An arginine, last residue but one in the chain, stands at the edge of a largely helical site that mixes hydrophobic and acidic side chains. The target is a DUF4325 domain-containing protein from Bacteroidota, or possibly one domain of it, and the binder is a nanobody.

Target: MMRIEFSNIGKQLSTRVAGAAMRRQIIQGIEKNEKVVFDFSGVEIVSNSFADECFAKLMIHFDLPVVKEHTTFQNASPFIKTVIANSFKERL

Starting nanobody: QVQLVESGGALVQPGGSLRLSCAASGFTFGDSALRWYRQAPGKEREWVAGISGRRGETSYEDSVEGRFTISRDDARNTVYLQMNSLKPEDTAVYYCTKMGRDPVTGKYQNYWGQGTQVTVSS

Structure prediction before any mutation:
């Protein structure tokens, strides 16, 4: 199991550079068949750009069912959940 | 059953080009994301490039971006890796892979081909 505490990046997750760097770590965890826990404690905002770069672009590497099976979101506000869900929908 | 068969590996000089192919069967190819990996002597396997199903969106490891191009031909169930401006550090066995769910066991696993050797040397 891999746990990612997004507050280590900051309270606002807003850049594609940070998103891409984090996506690389997530890919490594999924490739090892590990569950990856996304912990949003302390995170106030996730931008559309960060959500796309970090999460939705996982679908370039893996089928959506694989991503869903290997990832879990914790402590995300309803707004953050909506931003992330919309980013996946835009790439379907 | 899922099968992935790589081909096209060869000995080339630095600066040369090579096109690898990965013939796929046993799954719905057009909906599936596929990836190229490589393993150099004495190193762990590393990701090289990926391509999504349906949209065909691509992503590359930093050291190959601009030199390598992943593509797919859904009519032939084949993924390609066009490698240009080859360097000695590109020497490796190249593998095509996907992660999927085994329908018998229900478990997710990586499916790998047997690999194809690329050697870049004077």
């Amino acid at each position: 199991m891999m746990r990612i505490e997004f507050s280590n990046i900051g309270k606002q997750l807003s850049t594609r550079v940070a998103g891409a760097a984090m996506r690389r770590q997530i890919i490594q965890g999924i490739e090892k068949n590990e569950k990856v826990v996304f912990d949003f404690s302390g995170v106030e905002i996730v931008s559309n750009s960060f959500a796309d770069e970090c999460f939705a672009k996982l679908m370039i590497h893996f089928d959506l069912p694989v991503v869903k099976e290997h990832t879990t979101f914790q402590n995300a506000s309803p707004f953050i959940k909506t931003v992330i869900a919309n980013s996946f929908k835009e790439r379907l | 059953q899922v099968q992935l068969v790589e081909s096209g590996g060869a000995l080339v000089q630095p600066g040369g080009s090579l096109r690898l192919s990965c013939a796929a069967s046993g799954f719905t190819f057009g909906d599936s994301a596929l990836r190229w990996y490589r393993q150099a002597p004495g190193k762990e396997r590393e990701w090289v490039a990926g391509i999504s199903g349906r949209r065909g969106e691509t992503s590359y490891e930093d050291s190959v971006e601009g030199r390598f191009t992943i593509s797919r031909d859904d009519a032939r169930n084949t993924v390609y890796l066009q490698m240009n401006s080859l360097k000695p550090e590109d020497t490796a066995v190249y593998y095509c892979t996907k992660m999927g769910r085994d329908p018998v066991t229900g478990k997710y696993q990586n499916y790998w081909g047997q690999g194809t050797q690329v050697t870049v040397s004077s």

All structures and outcomes here are computed, not measured. Numbering is sequential along each chain and follows no antibody scheme. Each candidate makes substitutions in the incumbent, the best nanobody so far; the residues it contacts are always the target's.

Problem. The binder's Arg55, in CDR2, hydrogen-bonds to the target backbone from Glu90 to Leu92. Its Met99, in CDR3, rests against Ile30, Glu31, Phe62 and Val66. What comes of glycine in place of Arg55 and leucine in place of Met99?

Solution. The candidate ranks worse. Glycine makes no lasting contact and leucine misses Glu31; either loss could be responsible.

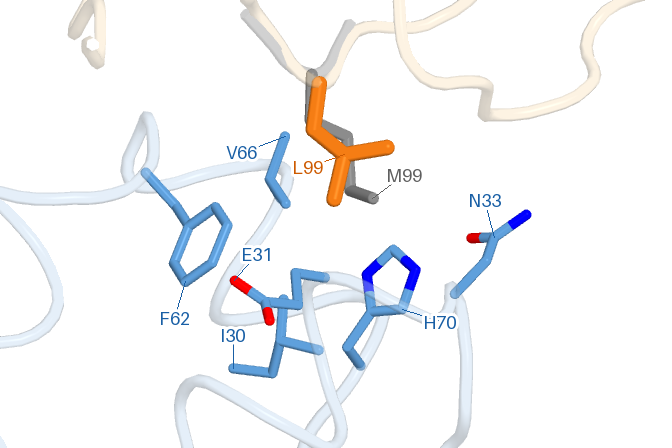
Leucine (orange) in place of Met99 (gray), with target residues including Ile30, Glu31 and Phe62 in blue. These views use one predicted model apiece and draw its polar contacts as dashes; only those that persist from model to model count as bonds in the text.

Problem. Binder Ser52 touches Ile60, while Tyr108 lies against Val66, Glu69 and His70 and bonds through its backbone to Asn33. How do phenylalanine in place of Ser52 and isoleucine in place of Tyr108 fare?

Solution. Predicted binding is reduced. Phenylalanine adds Met59, but the Asn33 bond and several contacts elsewhere disappear, which may outweigh the gains.

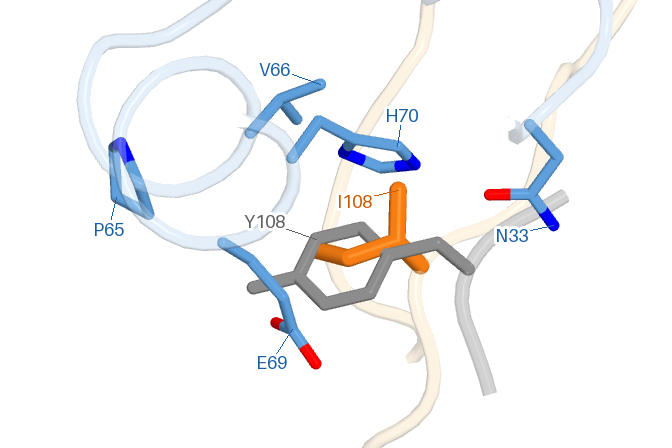
Isoleucine in place of Tyr108, beside target Asn33, Val66, Glu69 and His70.

Problem. Binder Ala33, in CDR1, meets His61 and Phe62; Glu57, in CDR2, touches Ile60 and forms a salt bridge with Arg91. What about valine in place of Ala33 and arginine in place of Glu57?

Solution. The pair is predicted to impair binding. Valine keeps alanine's contacts, so the likelier cause is arginine, which trades the salt bridge for a like charge near Arg91.

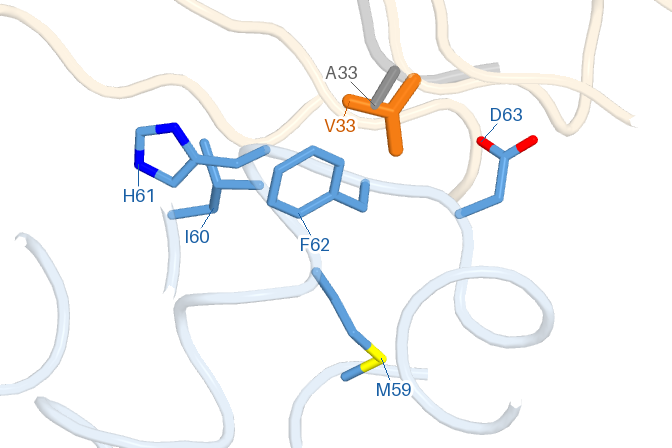
Valine in place of Ala33, near target His61, Phe62 and Asp63.

Problem. Binder Glu57 pairs with Arg91, while Ser59 only grazes the target. What follows from glutamine in place of Glu57 and tyrosine in place of Ser59?

Solution. This ranks worse. Tyrosine reaches the target's Arg23, Lys57 and Ile60, and glutamine hydrogen-bonds to Arg91. The salt bridge goes, as does one bond from binder Arg55, perhaps offsetting the additions.

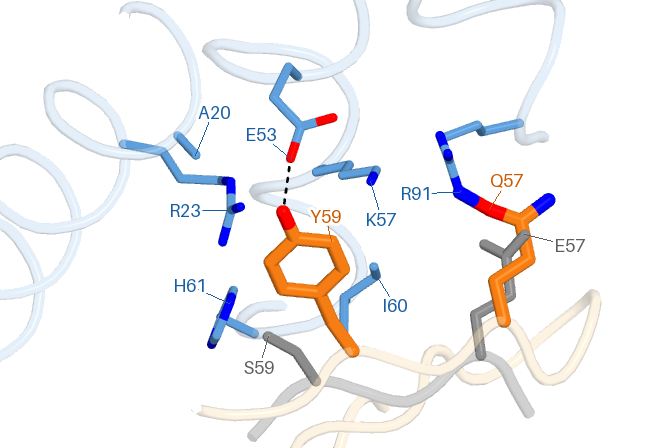
Tyrosine in place of Ser59 and glutamine in place of Glu57, with target Arg23, Lys57, Ile60 and Arg91.

Problem. Binder Arg54, in CDR2, has no stable partner, and Met99 covers Ile30, Glu31, Phe62 and Val66. What do tyrosine in place of Arg54 and phenylalanine in place of Met99 do?

Solution. Predicted binding is improved, and this becomes the incumbent. Tyrosine finds Leu92, while phenylalanine keeps all of methionine's partners. Both rings plausibly suit these hydrophobic surfaces, but neither can take the credit alone.

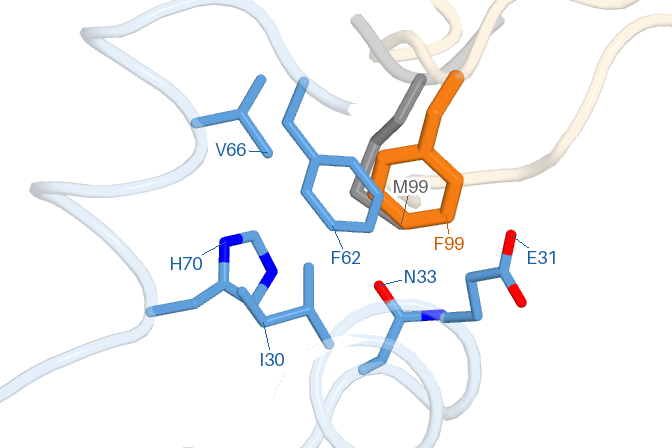
Phenylalanine in place of Met99, among target Ile30, Glu31, Phe62 and Val66.

Problem. Binder Glu57 now lies against Arg91, its salt-bridge partner. How does aspartate in place of Glu57 compare?

Solution. It ranks far better and is carried forward with Tyr54 and Phe99. Aspartate keeps the bridge and restores contact with Ile60. One carbon shorter, it may fit the space better and lose less freedom on pairing.

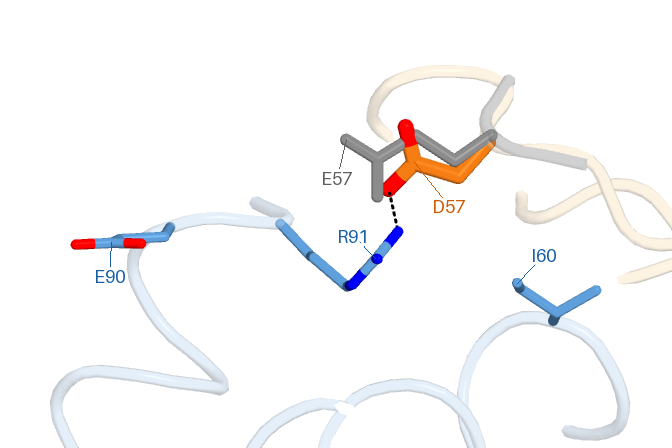
Aspartate in place of Glu57, with target Ile60, Glu90 and Arg91.

Problem. Binder Arg55 runs along Glu90, Arg91 and Leu92, bonding to the Glu90 backbone. What happens with tyrosine in place of Arg55?

Solution. Predicted binding is reduced. Tyrosine touches Arg91 and bonds to the Leu92 backbone but leaves Glu90. This end of the target may prefer a flexible, positive partner.

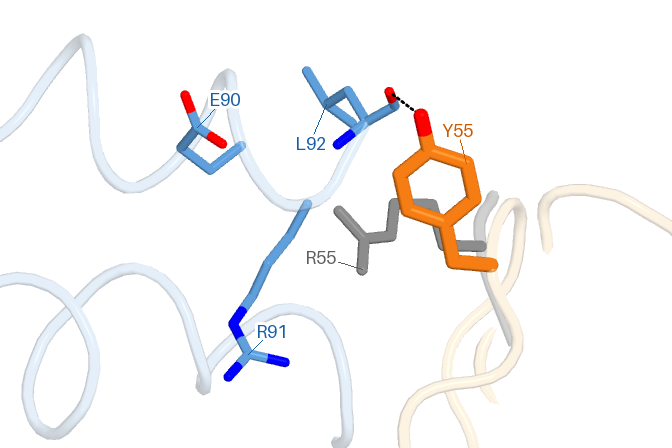
Tyrosine in place of Arg55, beside target Glu90, Arg91 and Leu92.

Problem. Binder Arg55 holds the target's last residues, and Phe99 covers the patch around Phe62. What of phenylalanine in place of Arg55 and lysine in place of Phe99?

Solution. The candidate ranks far worse. Its modelled placement is too uncertain to read contacts from, though burying a charge in a mostly hydrophobic patch would probably be costly.

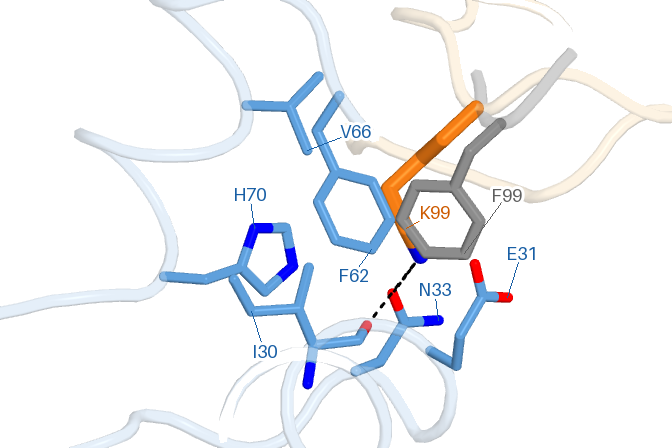
Lysine in place of Phe99, with target Ile30, Phe62 and Val66.

Problem. Binder Phe99 touches Ile30, Glu31, Phe62 and Val66. What does leucine in place of Phe99 do alone?

Solution. It is predicted to impair binding. Leucine retains the hydrophobic partners but loses Glu31, suggesting that the ring's breadth matters.

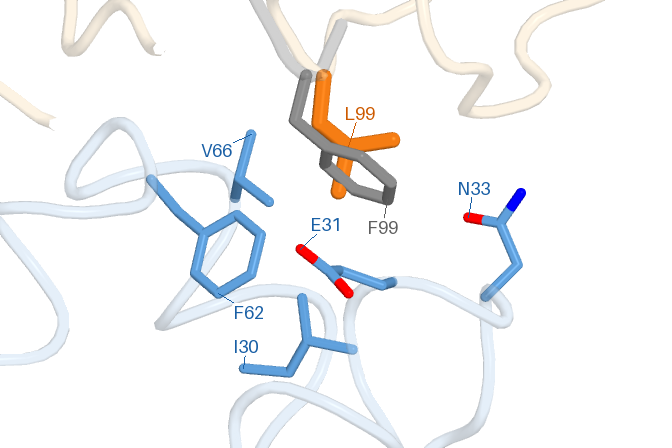
Leucine in place of Phe99, among target Ile30, Glu31, Phe62 and Val66.

Problem. Binder Asp57 meets Ile60 and Arg91, and Phe99 spans its patch out to Glu31. How do alanine in place of Asp57 and isoleucine in place of Phe99 compare?

Solution. Predicted binding is greatly reduced. Alanine keeps Ile60 but cannot pair with Arg91, and isoleucine falls short of Glu31. Both losses may contribute.

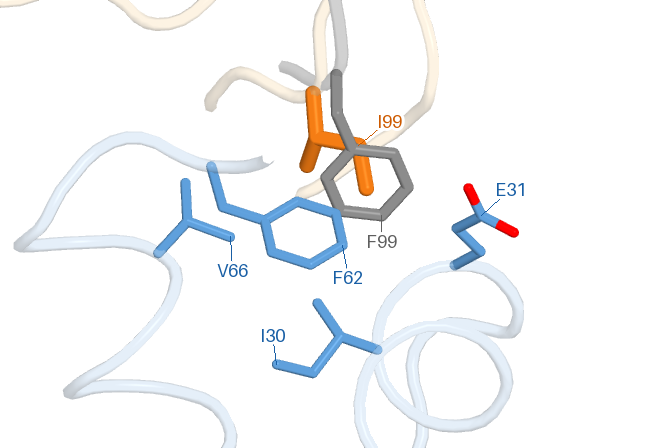
Isoleucine in place of Phe99, near target Ile30, Glu31, Phe62 and Val66.

Problem. Binder Ser52 touches Ile60; Tyr108 lies on Val66, Glu69 and His70, now also hydrogen-bonding to Glu69. What about isoleucine in place of Ser52 and arginine in place of Tyr108?

Solution. This ranks far worse. Isoleucine adds Met59 and Arg91, and arginine forms a salt bridge with Glu69. However, the aromatic packing is gone and binder Asp57 loses Ile60, possibly through crowding.

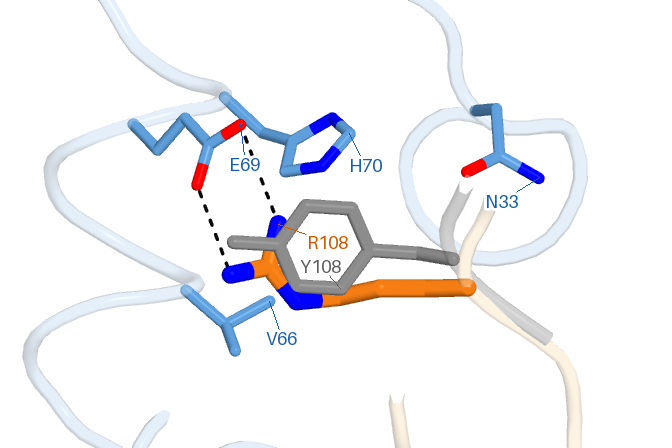
Arginine in place of Tyr108, beside target Asn33, Val66, Glu69 and His70.

Problem. In the binder's CDR1, Ser32 brushes Asp63, while Arg35 pairs with Glu31 and touches His61. What comes of tyrosine in place of Ser32 and lysine in place of Arg35?

Solution. Together they are predicted to impair binding severely. Lysine keeps both partners and tyrosine hardly engages Asp63, so the contacts leave this unexplained.

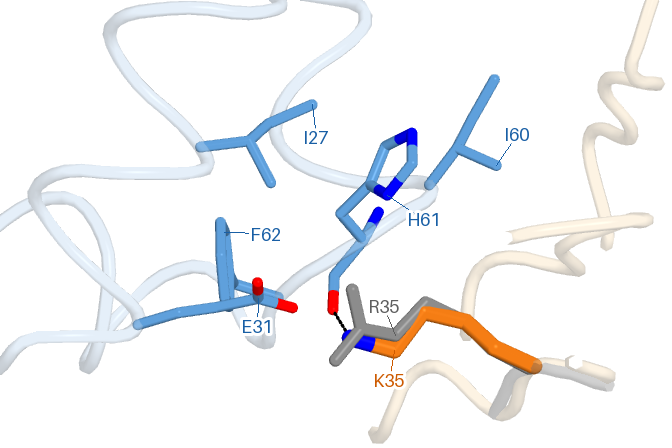
Lysine in place of Arg35, with target Glu31, His61 and Phe62.

Problem. Binder Asp57 bridges to Arg91, and Tyr108 hydrogen-bonds to Glu69. What follows from serine in place of Asp57 and phenylalanine in place of Tyr108?

Solution. Predicted binding is essentially unchanged, and the incumbent stays. Serine touches Ile60 and hydrogen-bonds to Arg91; phenylalanine preserves the ring's packing. Apparently neither the charge nor the tyrosine hydroxyl is indispensable.

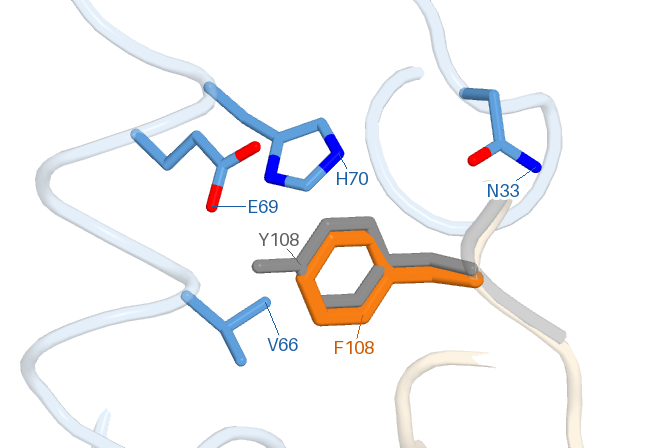
Phenylalanine in place of Tyr108, near target Asn33, Val66, Glu69 and His70.

Problem. Binder Arg55 bonds to the Glu90 backbone, and Asp57 meets Ile60 and Arg91. How do phenylalanine in place of Arg55 and tyrosine in place of Asp57 fare?

Solution. They rank far worse. The rings lean on Leu92 and Arg91 respectively, which seems poor compensation for the lost hydrogen bond, salt bridge and Ile60 contact.

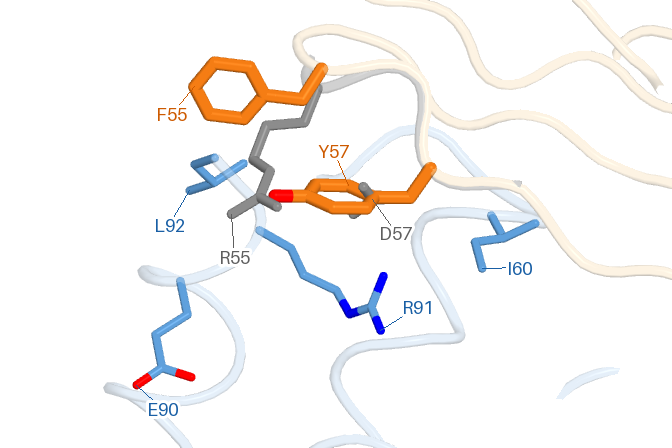
Phenylalanine in place of Arg55 and tyrosine in place of Asp57, with target Ile60, Glu90, Arg91 and Leu92.

Problem. Binder Arg55 lines Glu90 to Leu92, and Phe99 sits by Ile30 and Phe62. What happens with glycine in place of Arg55 and tyrosine in place of Phe99?

Solution. Predicted binding is sharply reduced. Tyrosine keeps the patch and bonds to the Ile30 backbone, but glycine holds nothing, and binder Tyr108 loses its hydrogen bonds. Removing arginine is a likely cause, though tyrosine may share the blame.

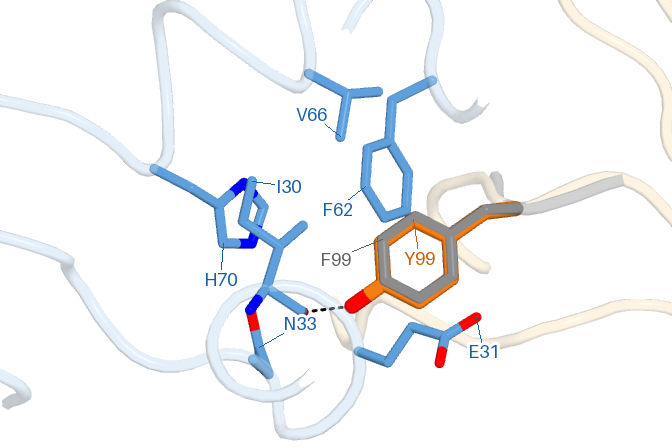
Tyrosine in place of Phe99, among target Ile30, Glu31, Phe62 and Val66.

Problem. Binder Arg55 touches Glu90, Arg91 and Leu92. What does lysine in place of Arg55 do?

Solution. It ranks about level, so arginine stays. Lysine keeps the Glu90 backbone bond and rests on Arg91 and Leu92, suggesting that either long, positive side chain serves.

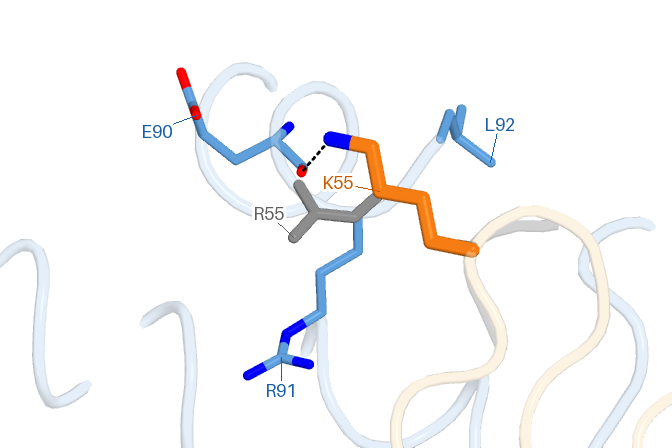
Lysine in place of Arg55, beside target Glu90, Arg91 and Leu92.

Problem. Binder Ser32 only skims Asp63. What about methionine in place of Ser32?

Solution. The substitution is predicted to impair binding. Methionine scarcely meets Asp63 either, and binder Tyr54 even gains Met59 and Leu64, so the contacts offer no clear reason.

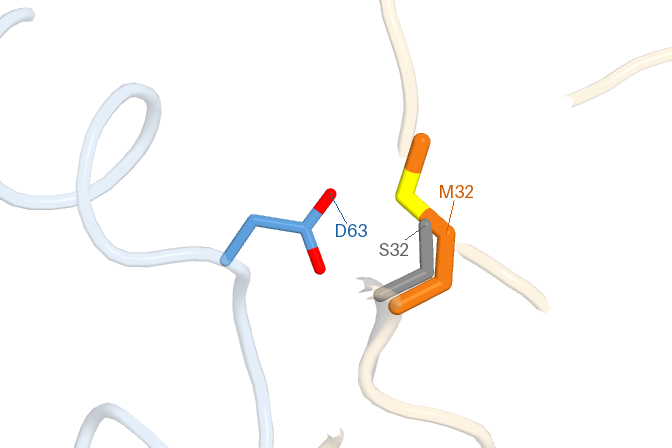
Methionine in place of Ser32, near target Asp63.

Problem. Binder Tyr54 touches Leu92, and Phe99 covers Ile30, Glu31, Phe62 and Val66. With Asp57 present, how do arginine in place of Tyr54 and methionine in place of Phe99 compare?

Solution. Restoring these starting residues ranks worse. Arginine lets go of Leu92, and methionine exchanges Glu31 for Asn33. At least one ring apparently still contributes.

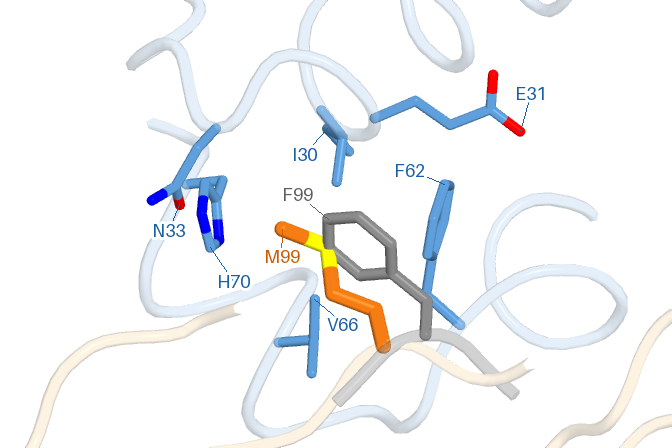
Methionine in place of Phe99, with target Ile30, Glu31, Asn33 and Phe62.

The best design carries tyrosine in place of Arg54, aspartate in place of Glu57 and phenylalanine in place of Met99. It ranks far better than the start, and its interface is predicted with confidence.

Final nanobody: QVQLVESGGALVQPGGSLRLSCAASGFTFGDSALRWYRQAPGKEREWVAGISGYRGDTSYEDSVEGRFTISRDDARNTVYLQMNSLKPEDTAVYYCTKFGRDPVTGKYQNYWGQGTQVTVSS

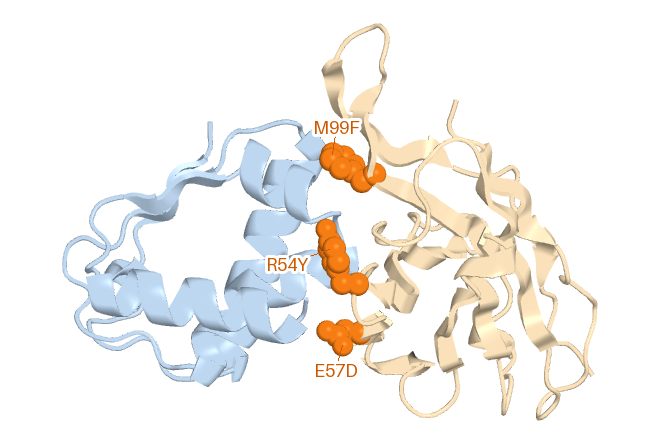
The final complex, with the target pale blue, the binder pale orange and the substituted side chains as orange spheres.

The predictions favor a short polar side chain at binder position 57, touching target Ile60 while bonding to Arg91. Aspartate gives the clearest gain, and serine ranks level with it when paired with Phe108. They also favor arginine or lysine at 55, phenylalanine at 99 on the patch around target Phe62, accompanied by tyrosine at 54, and probably an aromatic ring at 108. Binder Ala33, Arg35, Tyr37, Trp47 and Lys98 hold target Glu31 and His61 to Asp63, though none is varied alone.

The predictions argue against tyrosine at 55, leucine at 99 and bulk at 32. On the weaker evidence of paired substitutions, they also discourage large residues at 52, a positive charge at 57 or 99, and a ring at 57.